Scientist: The target is a nuclear transport factor 2 family protein from the PVC group of bacteria. Its sequence, possibly a single domain, is: MEFKPRHDAQNRRSQMMKEGQDKNKTESIAANPADVASIDAIITAAYDGISGPAGRKRDWDRERSFYFPGARLIPTGKAGENDEPAPQILDIEGFIARVEPFFATTGFYEMEIARRTEQFGSIAQVWSTYESRHDPSDPEPFMRGINSIQLFHDGQRWWIVNIYWQQESVSAPIPPKYLESKSN

The starting minibinder is: SRRRDEEALREALEALIRYLLRQGVDADILFMMMMYNDREAFRELVEFFKEHGVDLDDPDAEEKLRRFLRDELGLSDDVVEAFIELIKRFQ

Structure prediction before any mutation:
């Protein structure tokens, strides 16, 4: 029932082999090595990748390149019944789908203001305090929060394995210690 | 169809965001609802709809919201229905 060229049987097998190899259809998106060479580099690149003026399409392939296959991106805002925390488990495609309509219409610039890092061998945990602005020249952010970021070094590069976050609120102000950087 | 529904929702949200910004709604309210799933921000959008004649608690709320999205925002039927399903999940 599927149409396939019939001028010889080798053409059918060649087509199947080409599809099984998947070389022409879904080439891997390699990271820029500079973006993923250090913990500082990958976190800086991740914030940079989502920042920009209204209507500028972000380089989502670059952003995708930071995340380990199966990585989770988890907003934890007050979406539950009675305003209880309600984490939502997304992957990178789910995150992109959620933010693209907003970035198309509104400027968004997110920058880290403090970082605490713990590292052991190939794994790291980063507590990253961020501020968000609609324009870099705004004197005050419209929002602050904390990203909890888990990273992995595979012997060649750093990866983000998991990131979840909560925005600051009246009931959950950012403690002063998370406005100061610290590394171990 | 799940991917098609997601694309329709994205188009609806972009069109709605542009409309609300033109009406003077703060961009941070829209972002809090979308990025962080913030129900307090969603409640503020509910009040915005009420002020424009669309009370989501009314028995005919869905019909009124469909007309608003179609007539004021020019959205296609597929996009309108995707947005209606989103609103139901927040209620």
């Amino acid at each position: 029932m599927e149409f396939k060229p019939r001028h010889d049987a080798q053409n059918r097998r060649s087509q199947m082999m080409k599809e099984g190899q998947d070389k022409n259809k879904t080439e891997s998106i390699a990271a820029n090595p500079a973006d993923v060479a250090s913990i500082d580099a990958i976190i800086t690149a991740a914030y940079d990748g989502i920042s920009g003026p209204a209507g500028r399409k972000r380089d989502w392939d670059r952003e995708r390149s930071f995340y380990f296959p199966g990585a989770r991106l988890i907003p934890t805002g007050k979406a539950g019944e009675n305003d209880e925390p309600a984490p939502q488990i997304l992957d990178i495609e789910g995150f992109i789908a959620r933010v693209e309509p907003f970035f198309a219409t509104t400027g968004f610039y997110e920058m880290e203001i403090a970082r605490r890092t713990e590292q052991f061998g190939s794994i790291a945990q980063v507590w990253s305090t961020y501020e968000s602005r609609h324009d870099p020249s705004d004197p005050e952010p419209f929002m602050r929060g904390i990203n909890s970021i888990q990273l992995f070094h595979d012997g060649q590069r750093w990866w983000i394995v998991n990131i979840y976050w909560q925005q600051e609120s009246v009931s959950a102000p950012i403690p002063p210690k998370y406005l100061e950087s610290k590394s171990n | 169809s799940r991917r098609r529904d997601e694309e329709a929702l994205r188009e609806a949200l972009e069109a709605l965001i542009r409309y609300l910004l033109r009406q003077g709604v703060d961009a941070d309210i829209l972002f809090m609802m979308m990025m962080y799933n913030d129900r307090e921000a969603f409640r503020e959008l509910v009040e915005f709809f009420k002020e424009h004649g669309v009370d989501l608690d009314d028995p005919d709320a869905e019909e009124k919201l469909r007309r608003f999205l179609r007539d004021e925002l020019g959205l296609s039927d597929d996009v309108v229905e995707a947005f209606i399903e989103l609103i139901k999940r927040f209620q």

Where does it sit?

Colleague: Against a target helix and the neighboring strands and loops, a surface mixing hydrophobic and charged side chains. Every structure and binding effect here is computed, not measured.

Scientist: What happens with E14I, F31K and M34D together?

Colleague: That candidate is predicted to be strongly deleterious. In the parent sequence, Glu14 touches the target's Ala104, Met34 grazes its Arg98, and Phe31 nestles among its Phe102, Phe108, Phe142 and Met143. The candidate has no reliable pose. Putting charged lysine in that oily patch is plausibly costly, but the changes aren't separated.

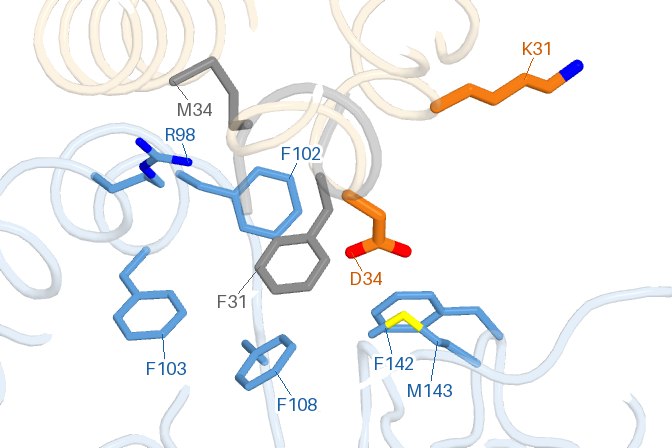
F31K and M34D laid onto the earlier pose near the target's Arg98, Phe102 and Phe108, with old side chains gray, new ones orange and target residues blue. Here and below, any dashes link polar atoms that lie close in one sampled model; the discussion ignores those that don't recur across predictions.

Scientist: And R43A?

Colleague: It is predicted to be neutral, so the parent sequence stays. Neither arginine nor alanine at this third-helix position holds a lasting contact. The binder's Arg39 gains a salt bridge to the target's Glu84, while Arg10 and Asn37 lose some packing.

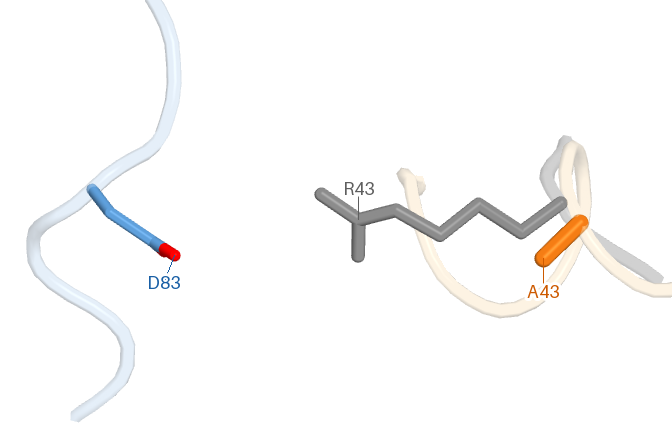
R43A beside the target's Asp83.

Scientist: How about M32S, M34Y and N37I?

Colleague: Expect a much weaker binder. Met32 originally packs against the target's Gln167, Met34 skims its Arg98, and Asn37, in a loop, hydrogen-bonds to its Gln88. Isoleucine's side chain can't make that bond, though with no dependable pose any of the changes could be responsible.

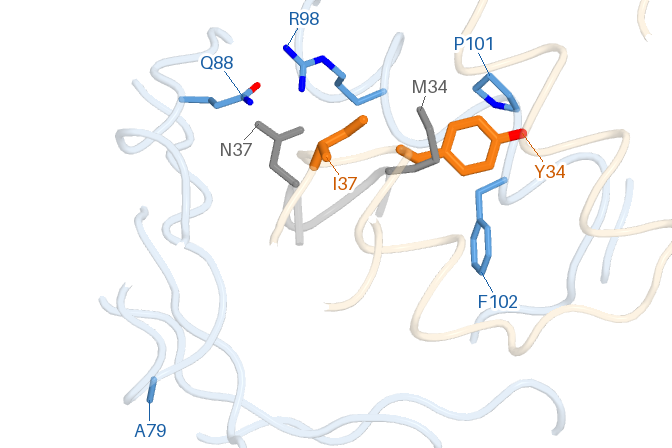
N37I and M34Y near the target's Gln88, Arg98 and Phe102.

Scientist: What does E14L do?

Colleague: The prediction is strongly deleterious. Glu14, on the first helix, rests against the target's Ala104, and with leucine the binder finds no convincing placement. The contacts don't explain why.

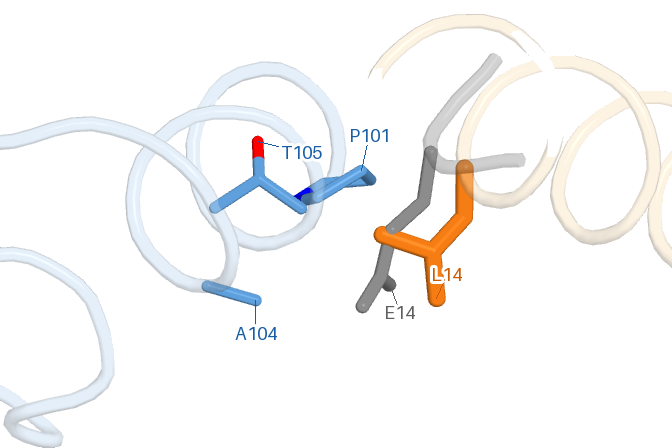
E14L with the target's Pro101, Ala104 and Thr105.

Scientist: And E14R with A27S and E40I?

Colleague: This is expected to be a weaker binder. Besides Glu14's contact, the parent sequence has Ala27 brushing the target's Phe102, Thr106 and His134, and Glu40 brushing its Asp83. Charge or polarity shifts at each position, and the uncertain pose singles out none.

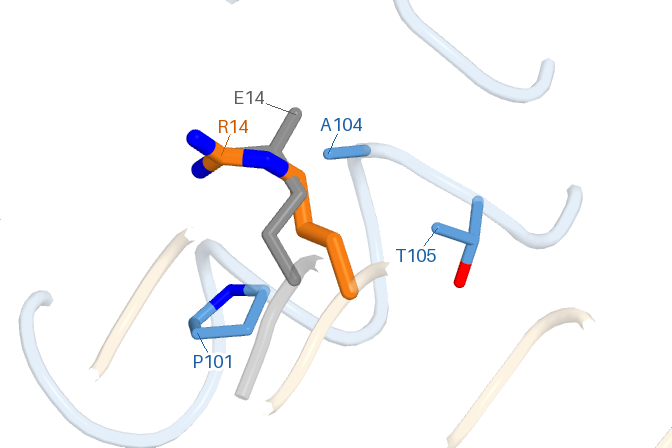
E14R near the target's Pro101, Ala104 and Thr105.

Scientist: What about A27L?

Colleague: It is predicted to be highly deleterious. Ala27, on the second helix, lies just within reach of the target's Phe102, Thr106 and His134. Leucine may be too bulky there, although no trustworthy pose shows a clash.

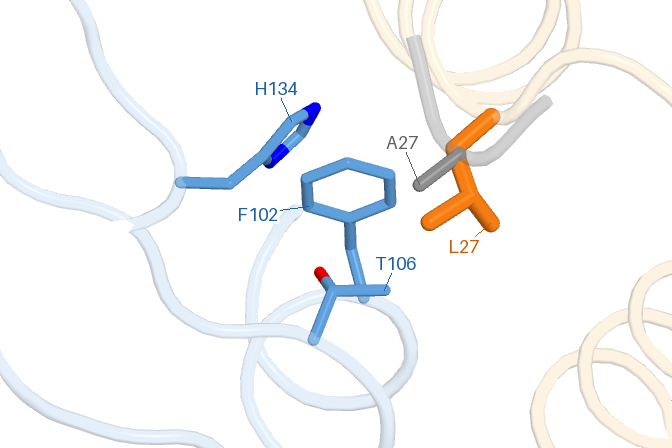
A27L among the target's Phe102, Thr106 and His134.

Scientist: Suppose we combine L13A, I17T and R39H.

Colleague: A far weaker binder is expected, with no settled pose. Leu13 and Ile17 originally cover the target's Pro101, Ile17 also meets its Thr105, and Arg39 lies against its Ala79 and Gly80. Alanine and threonine offer less hydrophobic surface, which may matter, but histidine could contribute too.

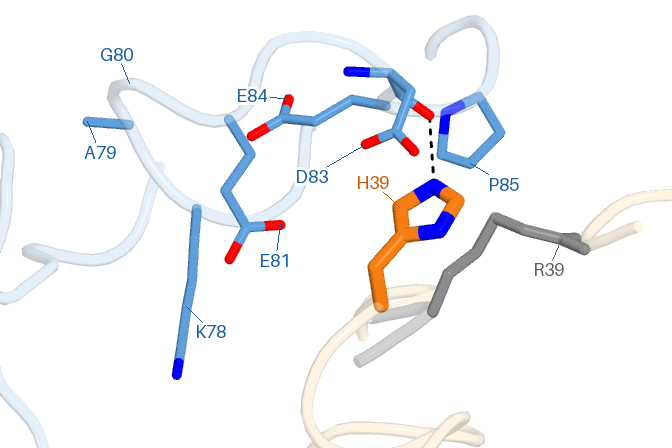
R39H by the target's Ala79, Gly80 and Asp83.

Scientist: And L13W with A27S?

Colleague: The pair is predicted to be deleterious, and its placement is uncertain. Tryptophan might crowd the target's Pro101, where Leu13 packs, or serine might suit the edge of its Phe102 less than Ala27 does.

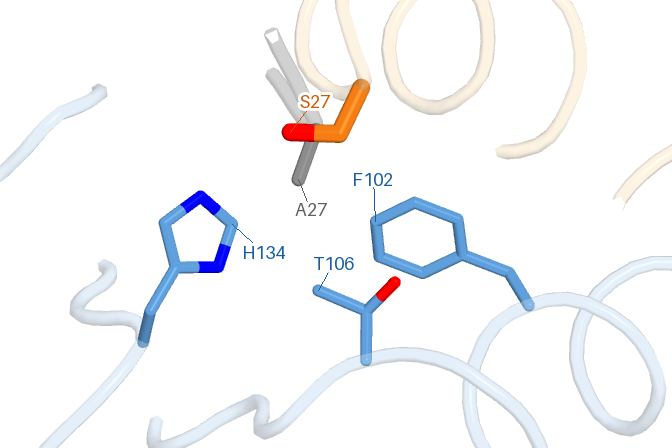
A27S near the target's Phe102, Thr106 and His134.

Scientist: What does E14I do alone?

Colleague: It is predicted to be beneficial and enters the parent sequence. Ile14 keeps glutamate's contact with the target's Ala104 and adds its Pro101, although the binder's Arg10 leaves Pro101 and Arg18 loses a hydrogen bond to Ala104's backbone. Given leucine's result, isoleucine's shape probably matters beyond its hydrophobicity. This also points to F31K, M34D or both as the trouble earlier.

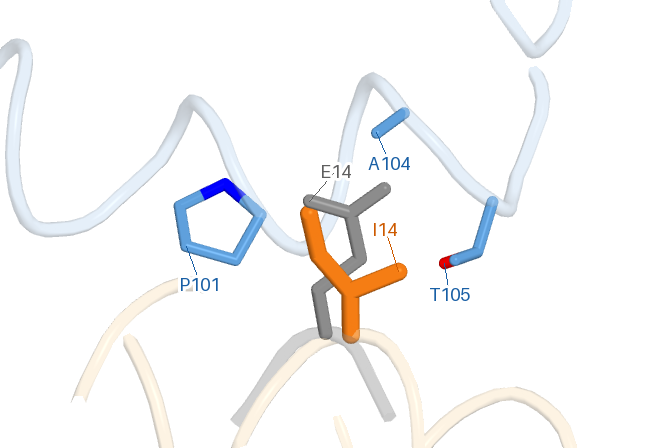
E14I with the target's Pro101, Ala104 and Thr105.

Scientist: From there, what about I17Q and R39E?

Colleague: Together they are predicted to be strongly deleterious, leaving no reliable pose. Ile17 packs against the target's Pro101 and Thr105, while Arg39 now only grazes its Asp83. Glutamine makes a hydrophobic contact polar, and glutamate brings negative charge toward an acidic loop. Either could hurt.

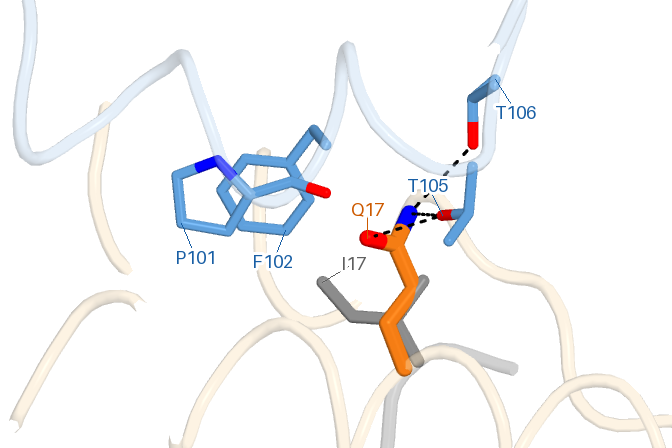
I17Q near the target's Pro101, Phe102 and Thr105.

Scientist: And L13R?

Colleague: We expect a weaker binder. Like leucine, arginine packs against the target's Pro101, but it also puts positive charge near the target's Arg98. Repulsion is the likely cost.

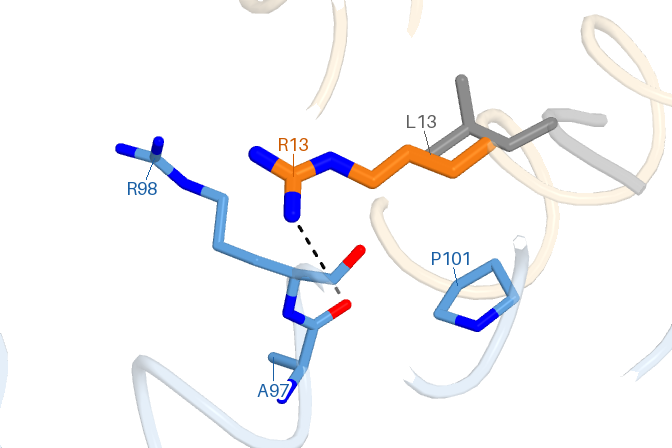
L13R beside the target's Ala97, Arg98 and Pro101.

Scientist: How do E6I, L21Q and E81D fare?

Colleague: They are predicted to be strongly beneficial, and all are carried forward. Glu6 had no lasting contact, whereas Ile6, on the first helix, packs against the target's Ala97. Binder position 21 skims the target's Thr105 and Thr106 either way, and binder position 81 makes no stable contact.

The pose also shifts. The binder's Arg2 forms a salt bridge with the target's Asp91, Met34 packs against Arg98, and Met35 against Phe108. Meanwhile the binder's Ile14, Arg18 and Asp28 lose packing against Ala104, Thr105 and Phe142, respectively. No single change can take the credit.

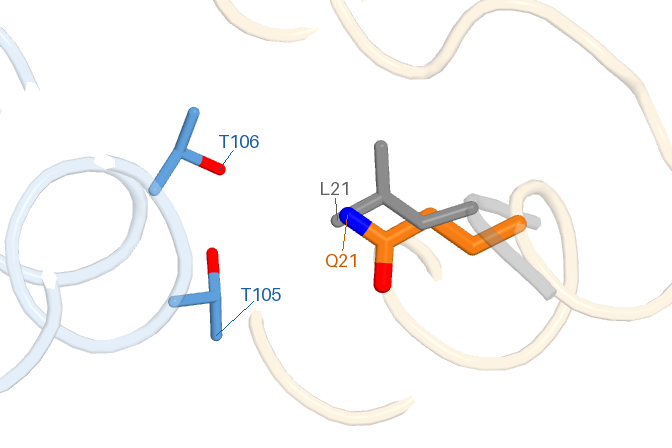
L21Q by the target's Thr105 and Thr106.

Scientist: What about M34V with R43E?

Colleague: This candidate is expected to be a stronger binder and becomes the parent sequence. Met34 packed against the target's Arg98, with a backbone hydrogen bond. Val34 loses the bond but packs against both Arg98 and the target's Phe102. Glu43 gives up the salt bridge Arg43 had formed with the target's Asp83.

Elsewhere, the binder's Ile6 and Phe31 reach the target's Glu93 and Val99, and Tyr36's backbone replaces Asp38 in bonding to its Gln167. Compact valine may fit better, but its effect isn't isolated.

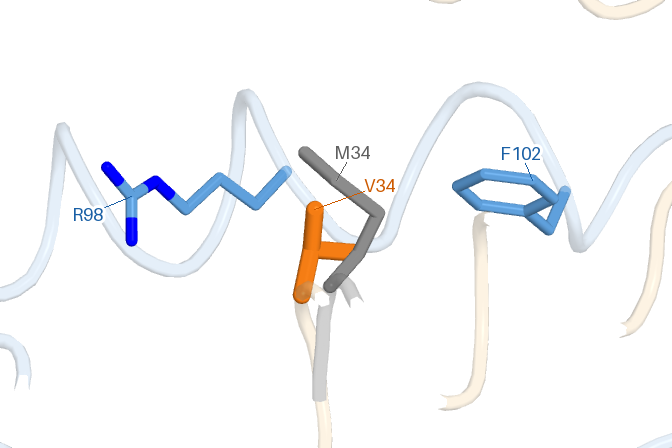
M34V with the target's Arg98 and Phe102.

Scientist: And N37G?

Colleague: The predicted effect is severely deleterious. Asn37 now packs against the target's Pro75 and Thr76 and hydrogen-bonds to its Gln88 and the backbone of Pro85 and Ala86. Glycine retains only glancing contacts, and the binder's Tyr36 and Arg39 lose contacts too, despite gains at Met32 and Asp38. The amide probably anchors this loop, and glycine may also loosen it.

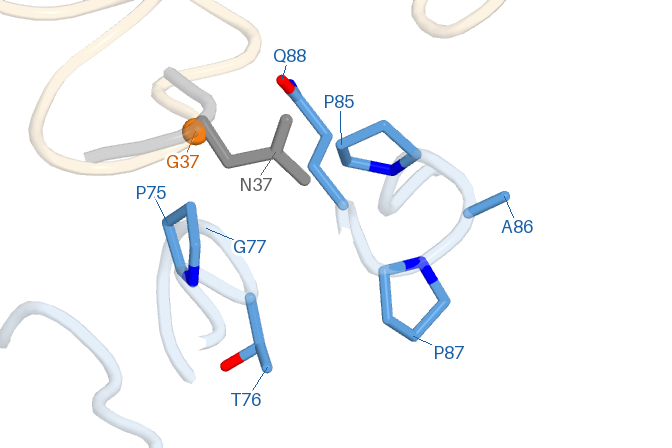
N37G among the target's Pro75, Thr76, Pro85, Ala86 and Gln88.

Scientist: What happens with E40W?

Colleague: It is expected to be a much weaker binder. Glu40, on the third helix, forms a salt bridge with the target's Lys78, despite lying near the target's Glu81. Tryptophan removes the charge and adds bulk, which may explain why no credible pose remains.

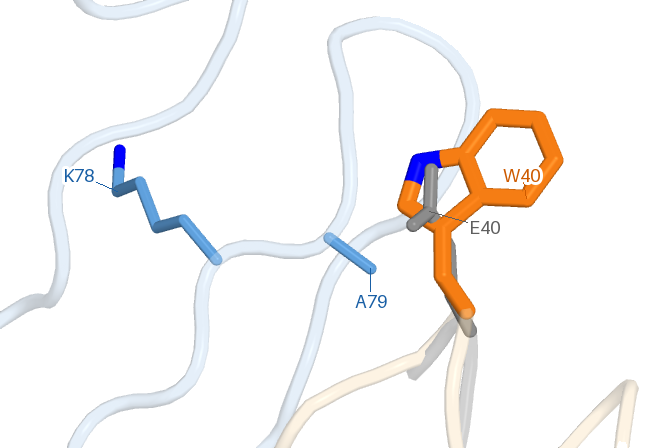
E40W near the target's Lys78 and Ala79.

Scientist: And V34T, E40I and R89K?

Colleague: That combination is predicted to be highly deleterious. Threonine adds a hydroxyl where Val34 meets the target's Arg98 and Phe102, isoleucine cannot pair with its Lys78, and lysine shortens Arg89, which rests against its Gln88. The pose is unresolved, and so is the blame.

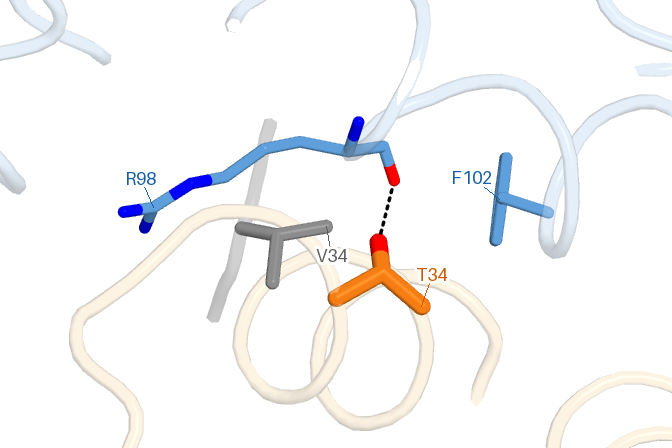
V34T beside the target's Arg98 and Phe102.

Scientist: What about D28S?

Colleague: The prediction is neutral, and the parent sequence is kept. Asp28, on the second helix, hydrogen-bonds to the target's His134, while serine makes no lasting contact. That bond appears dispensable.

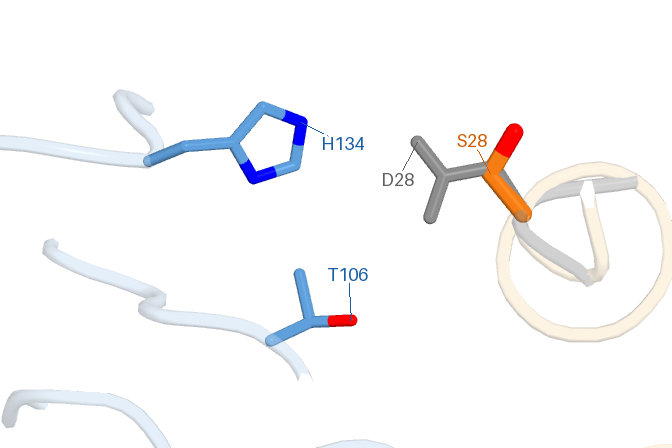
D28S near the target's Thr106 and His134.

Scientist: Which design comes out best overall?

Colleague: The one carrying E6I, E14I, L21Q, M34V, R43E and E81D. It is predicted to be a much stronger binder than the start, with a confidently modelled interface: SRRRDIEALREALIALIRYLQRQGVDADILFMMVMYNDREAFEELVEFFKEHGVDLDDPDAEEKLRRFLRDELGLSDDVVDAFIELIKRFQ

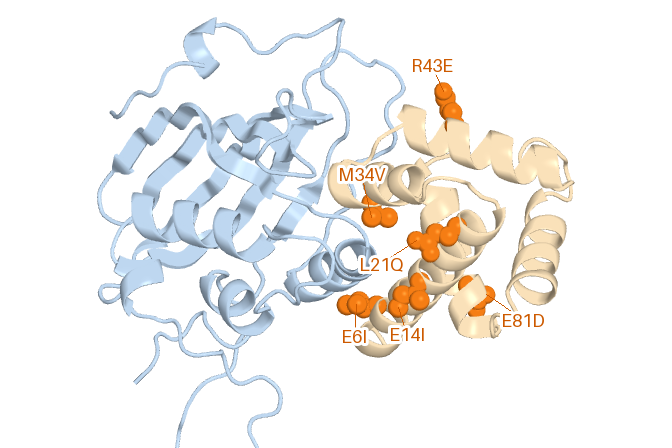
The final complex, with the target pale blue, the binder pale orange and side chains that differ from the start as orange spheres.

Scientist: So what does this target want from a binder?

Colleague: The predictions favor hydrophobic side chains along the target's helix: the binder's Ile6 against Glu93 and Gly94, Leu13 against Arg98, Ile14 and Ile17 over Pro101, and Val34 against Arg98 and Phe102. The binder's Phe31 and Met35 fill the patch around Val99 and Phe108, and its Tyr36 reaches Trp165 while hydrogen-bonding to Glu110 and Ser132. Several of these rest on modelled contacts or combined changes alone.

At the target's loops, they favor polar partners, especially the binder's Asn37 for hydrogen bonding and Glu40 opposite Lys78. Binder positions 28 and 43 look tolerant. They disfavor arginine at 13, leucine at 14 or 27, glycine at 37, tryptophan at 40 and, less certainly, polar or charged replacements at 17, 31 and 34.